The target is bacterial acetyl-coenzyme A synthetase, or a part of it: MPVEEIGEAAAVPVMDEIRGRAVEMYVSLRPGLAPSKEIEEKVTKAIETKIGKIARPKNVWIVADMPKTRSGKIMRRVIAGISNFADVGDTTTLSNPEIVEDIRHHVQSEKLARGEVPRELSPQETEEIKAFGHAE

The starting binder is a nanobody, numbered sequentially along its chain: ELQLVESGGGLVQAGGSLTVSCAASGRTSSIIAMGWSRQAPGKERELVAGISIYGSTWYADTVKGRFTISRDNAKNTLYLQMNSLKPEDTAMYYCAALGRENPYKSKLYWGQGTQVTVSG

Predicted structure:
Amino acid sequence: MPVEEIGEAAAVPVMDEIRGRAVEMYVSLRPGLAPSKEIEEKVTKAIETKIGKIARPKNVWIVADMPKTRSGKIMRRVIAGISNFADVGDTTTLSNPEIVEDIRHHVQSEKLARGEVPRELSPQETEEIKAFGHAE
Amino acid sequence: ELQLVESGGGLVQAGGSLTVSCAASGRTSSIIAMGWSRQAPGKERELVAGISIYGSTWYADTVKGRFTISRDNAKNTLYLQMNSLKPEDTAMYYCAALGRENPYKSKLYWGQGTQVTVSG
């Protein structure tokens, strides 16, 4: 990510009523920085500049830390589940399982406040979200 | 189990005001966010206002500036103040809560609804 404030970043799919599929970005900040709308806008702008406006994320979420395996790999399945109001699966393999509820509360409460509500995903959509973290 | 009960609906003249309330009981600590939806006869349910556990609010364009959502955390009660009511606001108003179903999944819970009818 060409945004100096960002430590880590991950993109996850979200099932969108209008486009069928959209992307949400999760970012963590470098130590000592606070979240802000300005940083969210920088992330969105960087994606638009590098990839194009069609790649604009539906949302940008600044989180304290990413859910990670013990080897430090970001578990995108967990944040994809959060973004889609879906089952996140077993979290006992994470090095930092406590972060999951922090992210869920932040993201899902803000989604409701923005008018984004859970809907029942089709079996196909559900499998797509689950397979996101398990595919090669 | 999280339960939601609306009250305060009724008949009101166009241009008037009404407050509807939603009492939450049961697993209220599982609540992530709450909101109000409405459904007019023959139409789909639409979300008109939402509020996060941190107090951030959202409103549909059709009600922005006229409706105010608020929450009393001590009473576990959600409010919708409706001003400058129009006949088009006539609907069954439903309380919604986004709450944890289990440690891994959240679910949207609904009340039974309260009828608001705007005449004139």

Nobody has measured binding here, so every structure and outcome below is a computed prediction.

## L98M in CDR3

Is the L98M variant predicted to bind the target more strongly? No, it appears to bind more weakly. The binder's Leu98 nestles against target Phe85, Gln108 and Pro118, and with methionine there, no reliable bound arrangement emerges. A branched side chain may fit this spot better than a longer, more flexible one. The starting design remains the running best.

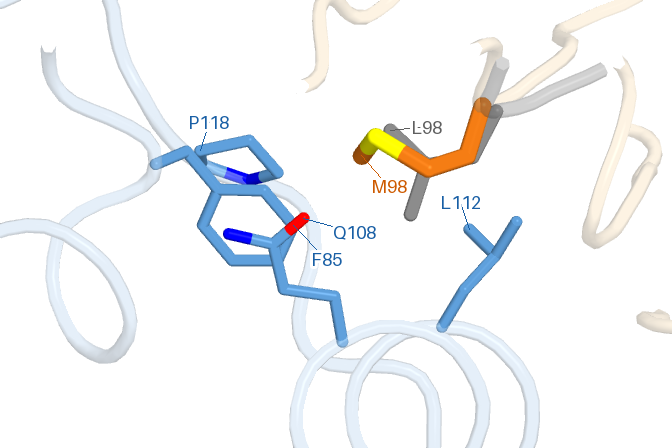
L98M beside target Phe85, Gln108, Leu112 and Pro118, with the old side chain in gray, the new one in orange and target residues in blue. Each close-up shows one of several predicted models, with close polar atoms joined by dashes; a bond that most other predictions lack is treated as absent in the text.

## A33G in CDR1

Is the interaction likely to be reinforced by A33G? Yes, it is predicted to strengthen. The binder's Ala33 rests against target Ser109 and Leu112, whereas glycine only grazes Leu112. In exchange, the backbones of binder Ile32 and Ile53 gain hydrogen bonds to target Ser109. Removing the methyl group may let both loops settle closer to the target helix. This variant becomes the running best.

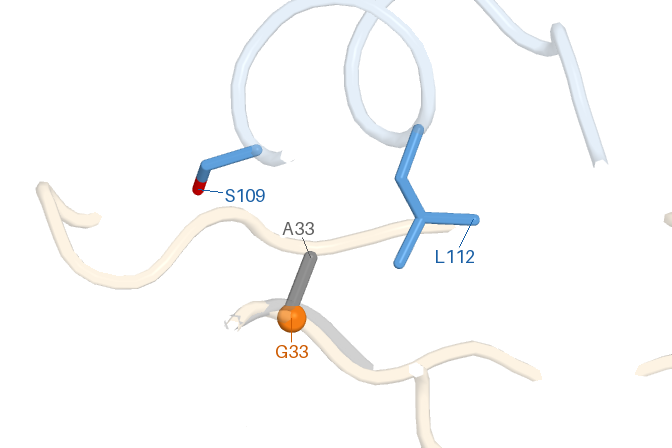
A33G beside target Ser109 and Leu112.

## Y54N with K105Y

What's the binding outcome of Y54N in CDR2 together with K105Y in CDR3? A large predicted reduction. Binder Tyr54 leans on target His106, and binder Lys105 lies against the acidic target Asp87. The variant has no convincing docked position and is dropped. Losing either the ring or the positive charge could matter, but their effects can't be separated.

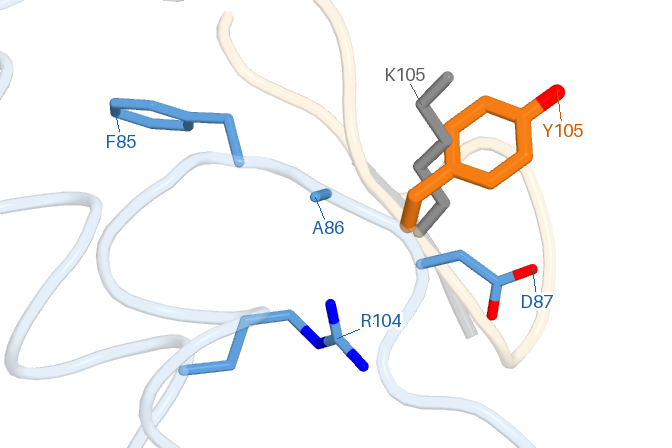
K105Y beside target Phe85, Ala86, Asp87 and Arg104.

## S52H in CDR2

Does S52H cost us anything in binding? Yes, the predicted loss is large. The binder's small Ser52 sits right against target Ser109, and with histidine the nanobody can't be placed with confidence. There is probably too little room for a ring so near the helix, and serine stays.

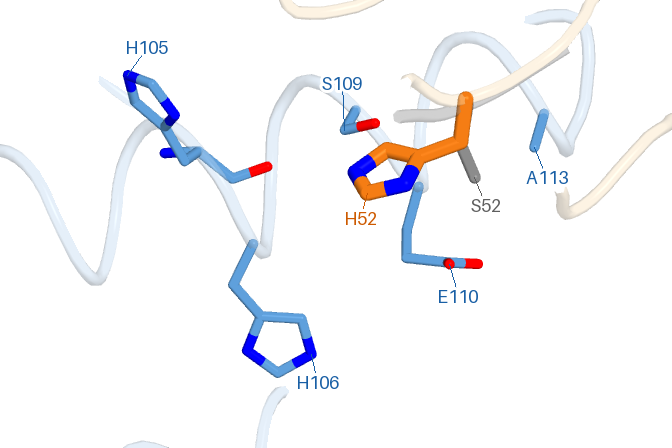
S52H laid onto the earlier design's pose, with target His105, His106, Ser109, Glu110 and Ala113.

## G50P in CDR2

Would trading the running best for the G50P variant improve our hit? No, it is a predicted setback. Binder Gly50 just brushes target Leu112. Proline presses against both Leu112 and Ala113, but binder Trp58 loses its own contact with Ala113. The rigid ring may disturb its neighbours by more than its contacts are worth, so we keep glycine.

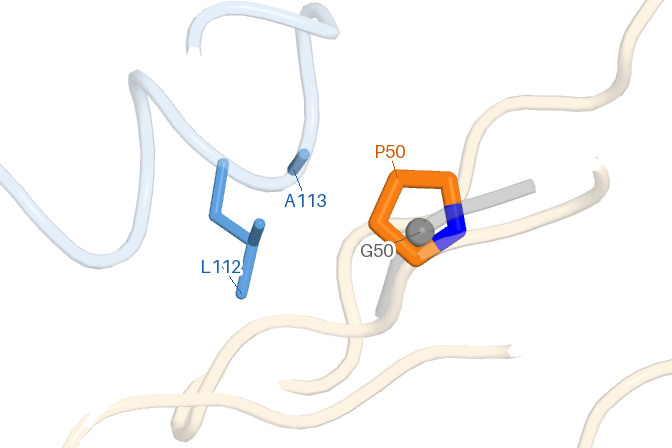
G50P beside target Leu112 and Ala113.

## M34T with S106H

Relative to the running best, would M34T in CDR1 plus S106H in CDR3 be expected to raise or lower binding? Lower it, most likely by a lot. Binder Met34 hardly reaches target Leu112, while binder Ser106 hydrogen-bonds to target Gln108. The variant yields no trustworthy complex and is set aside. Histidine could disrupt that bond, or threonine could unsettle the nanobody's own packing.

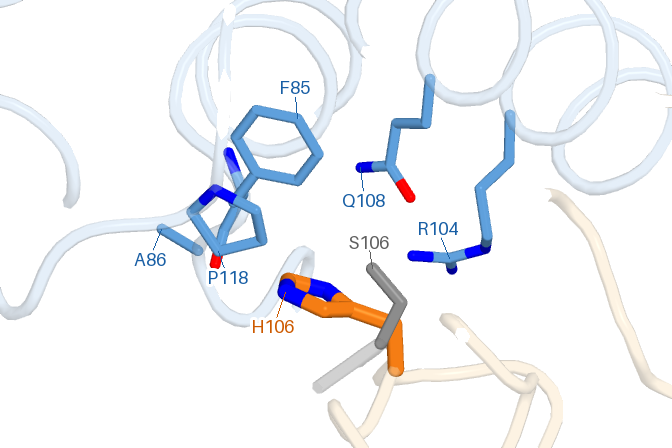
S106H beside target Phe85, Ala86, Arg104, Gln108 and Pro118.

## S52L in CDR2

Is the S52L variant predicted to bind more strongly? No, it appears to bind far more weakly. As with histidine, replacing the binder serine that touches target Ser109 leaves the docking uncertain. The two replacements differ in chemistry but are both bulky, which points to crowding. Serine stays again.

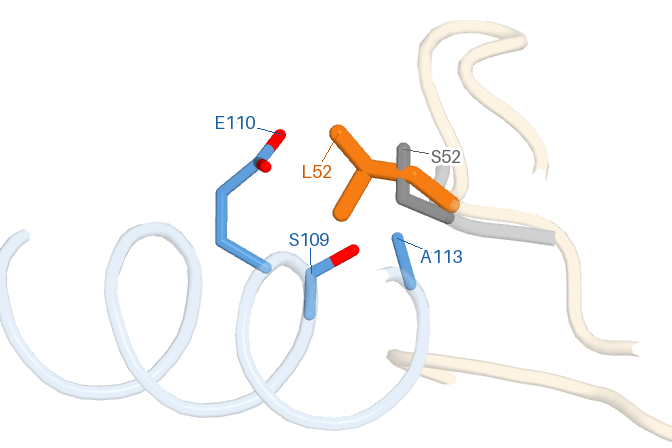
S52L laid onto the earlier design's pose, with target Ser109, Glu110 and Ala113.

## I53V in CDR2

Is I53V likely to reinforce the interaction? No, it is predicted to undermine it. Binder Ile53 both touches target Ser109 and hydrogen-bonds to it through the backbone. Valine is only one carbon smaller, yet the variant finds no dependable placement. The contacts don't readily explain this, and isoleucine is retained.

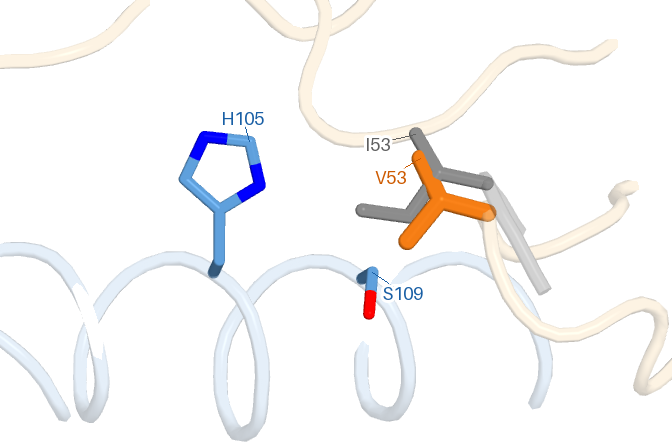
I53V beside target His105 and Ser109.

## S56N in CDR2

What does S56N do for binding? It brings a predicted improvement. Binder Ser56 already hydrogen-bonds to target Glu110, and asparagine keeps that bond while also lying against the glutamate. Nearby, binder Tyr54 gains a hydrogen bond to target His106. The longer amide seems to suit this polar stretch of helix, and it joins A33G in the running best.

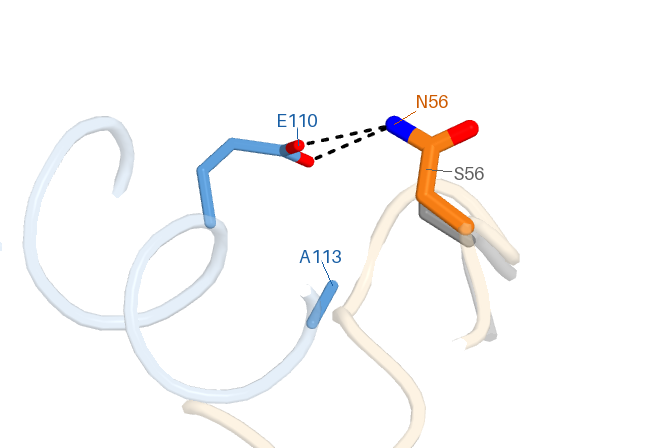
S56N beside target Glu110 and Ala113.

## W58G with R100D

Does pairing W58G in CDR2 with R100D in CDR3 cost us anything? No, predicted binding rises sharply. Binder Trp58 covers target Ala113, Arg114 and Gly115, and glycine trades those contacts for a hydrogen bond between its backbone and that of Ala113.

Binder Arg100 forms a salt bridge with target Glu101. Aspartate instead pairs with target Arg104, and both touches and hydrogen-bonds to target His105, though it sits close to the like-charged Glu101.

Elsewhere, binder Leu98 picks up target Leu112 and binder Tyr104 picks up target Thr91, while binder Ile32 and Leu47 shed some packing. This variant alone can't tell us which swap matters more, and both enter the running best.

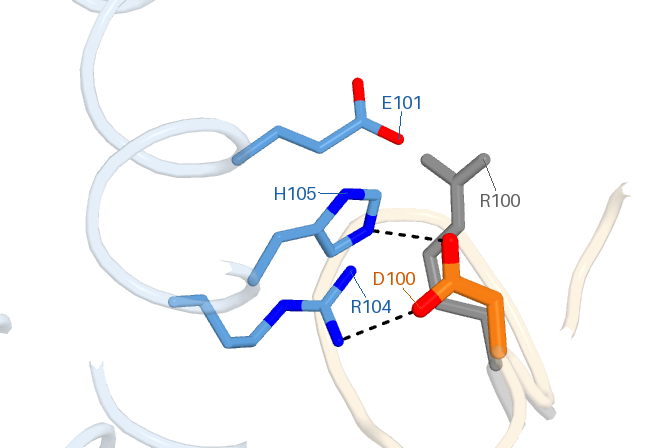
R100D beside target Glu101, Arg104 and His105.

## Y104G in CDR3

Would moving to the Y104G variant improve our hit? No, it is a lateral change in the prediction. Binder Tyr104 lies against target Val88 and Thr91. Glycine gives that up, but keeps the backbone-to-backbone hydrogen bond with Val88 and adds a backbone bond to target Glu101. Binder Lys105 gains contact with target Ala86, while binder Pro103 loses its bond to target Arg104. These changes may cancel out, and the running best keeps its tyrosine.

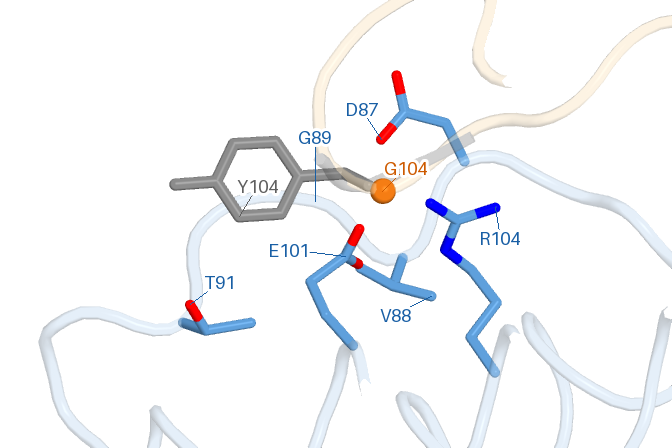
Y104G beside target Asp87, Val88, Gly89, Thr91, Glu101 and Arg104.

## S52D with N102Y

Would S52D in CDR2 plus N102Y in CDR3 be expected to raise or lower binding? Lower it steeply, most likely. Binder Ser52 now touches target Ser109 and Glu110 and hydrogen-bonds to the latter, while binder Asn102 only skims target Asp87 and Arg104. The variant has no clear binding mode and is discarded. Aspartate could crowd the helix and repel Glu110, although the tyrosine may share the blame.

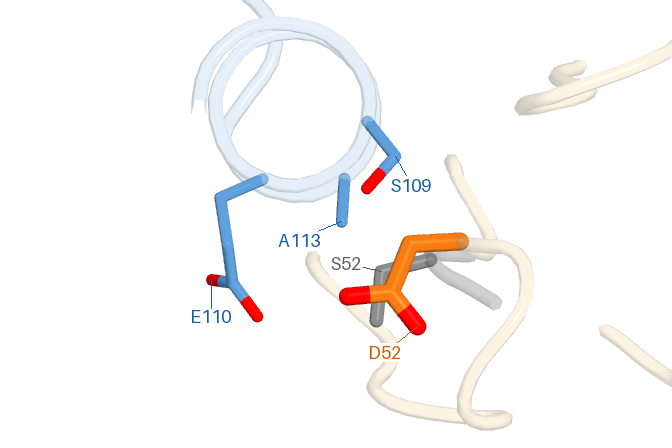
S52D beside target Ser109, Glu110 and Ala113.

## N102R with S106L

Is a variant with N102R and S106L, both in CDR3, predicted to bind more strongly? No, it appears much weaker. Leucine can't reproduce the hydrogen bond from binder Ser106 to target Gln108, and arginine at binder position 102 may bring a positive charge near target Arg104. Either could explain why no credible complex forms, and neither is kept.

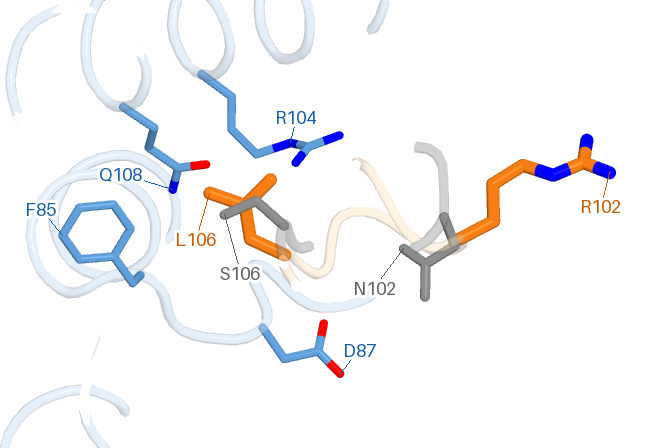
S106L and N102R beside target Phe85, Asp87, Arg104 and Gln108.

## I53V in a new setting

Is I53V likely to reinforce the interaction now that S56N, W58G and R100D are in place? No, it is predicted to leave it as is. Binder Val53 loses isoleucine's packing against target Ser109 but preserves the backbone hydrogen bond. Perhaps the improved interface can absorb a small loss that the earlier one could not. Isoleucine stays.

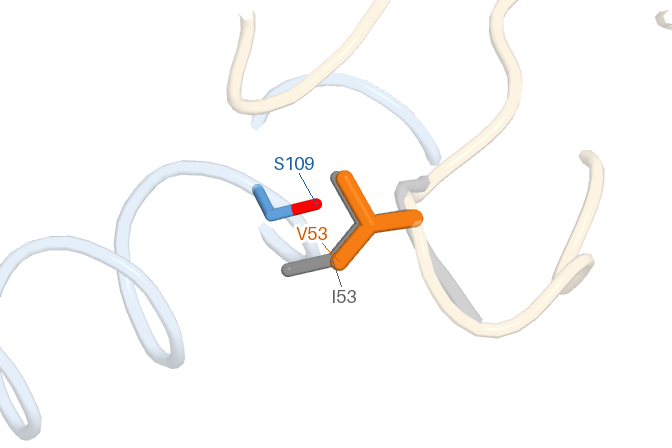
I53V beside target Ser109.

## G58W in CDR2

What's the binding outcome of G58W, which restores the original tryptophan? No meaningful shift is predicted. The backbone bond to target Ala113 gives way to contacts with Ala113, Arg114 and Gly115. Binder Leu47 regains target Val117, and binder Leu98 loses target Leu112. Since either residue serves at position 58, the earlier large gain most likely comes from R100D. The running best is unchanged.

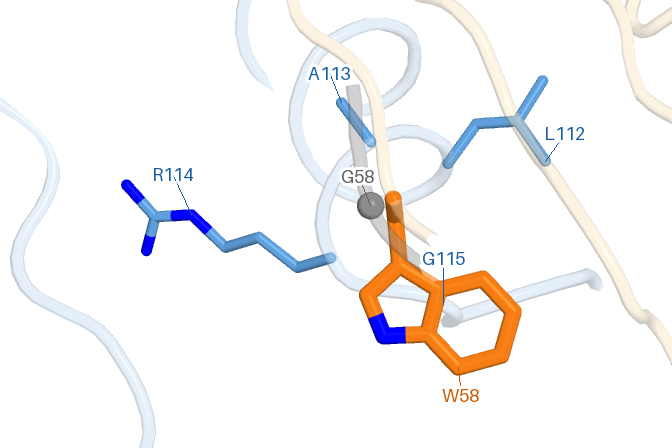
G58W beside target Leu112, Ala113, Arg114 and Gly115.

## What this target wants

The best design carries A33G, S56N, W58G and R100D, and its confidently modelled interface is predicted to bind far better than the starting one.

Its sequence is: ELQLVESGGGLVQAGGSLTVSCAASGRTSSIIGMGWSRQAPGKERELVAGISIYGNTGYADTVKGRFTISRDNAKNTLYLQMNSLKPEDTAMYYCAALGDENPYKSKLYWGQGTQVTVSG

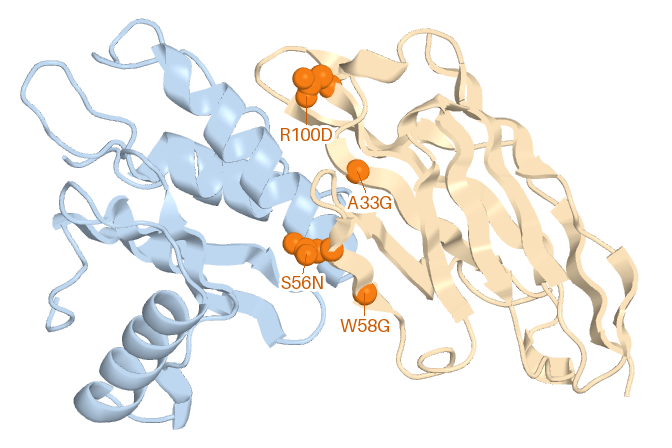
The final complex, with the target in pale blue, the binder in pale orange and the side chains that differ from the start as orange spheres.

The predictions favor a close, polar fit along the target helix from Arg104 to Glu110. On the binder, that means aspartate at 100 to engage target Arg104 and His105, asparagine at 56 to meet target Glu110, and glycine at 33, which seems to let nearby backbone reach target Ser109. Serines at binder positions 52 and 106 supply compact hydrogen bonds, and leucine is preferred to methionine at 98, against target Phe85 and Pro118.

Binder positions 58 and 104 accept either glycine or their original aromatic residue, while 53 tolerates valine only in the improved design. The predictions argue against bulk at 52 and proline at 50. They also suggest avoiding an acid at 52, larger residues at 102 and 106, and the loss of Tyr54 or Lys105, though that evidence comes only from paired swaps.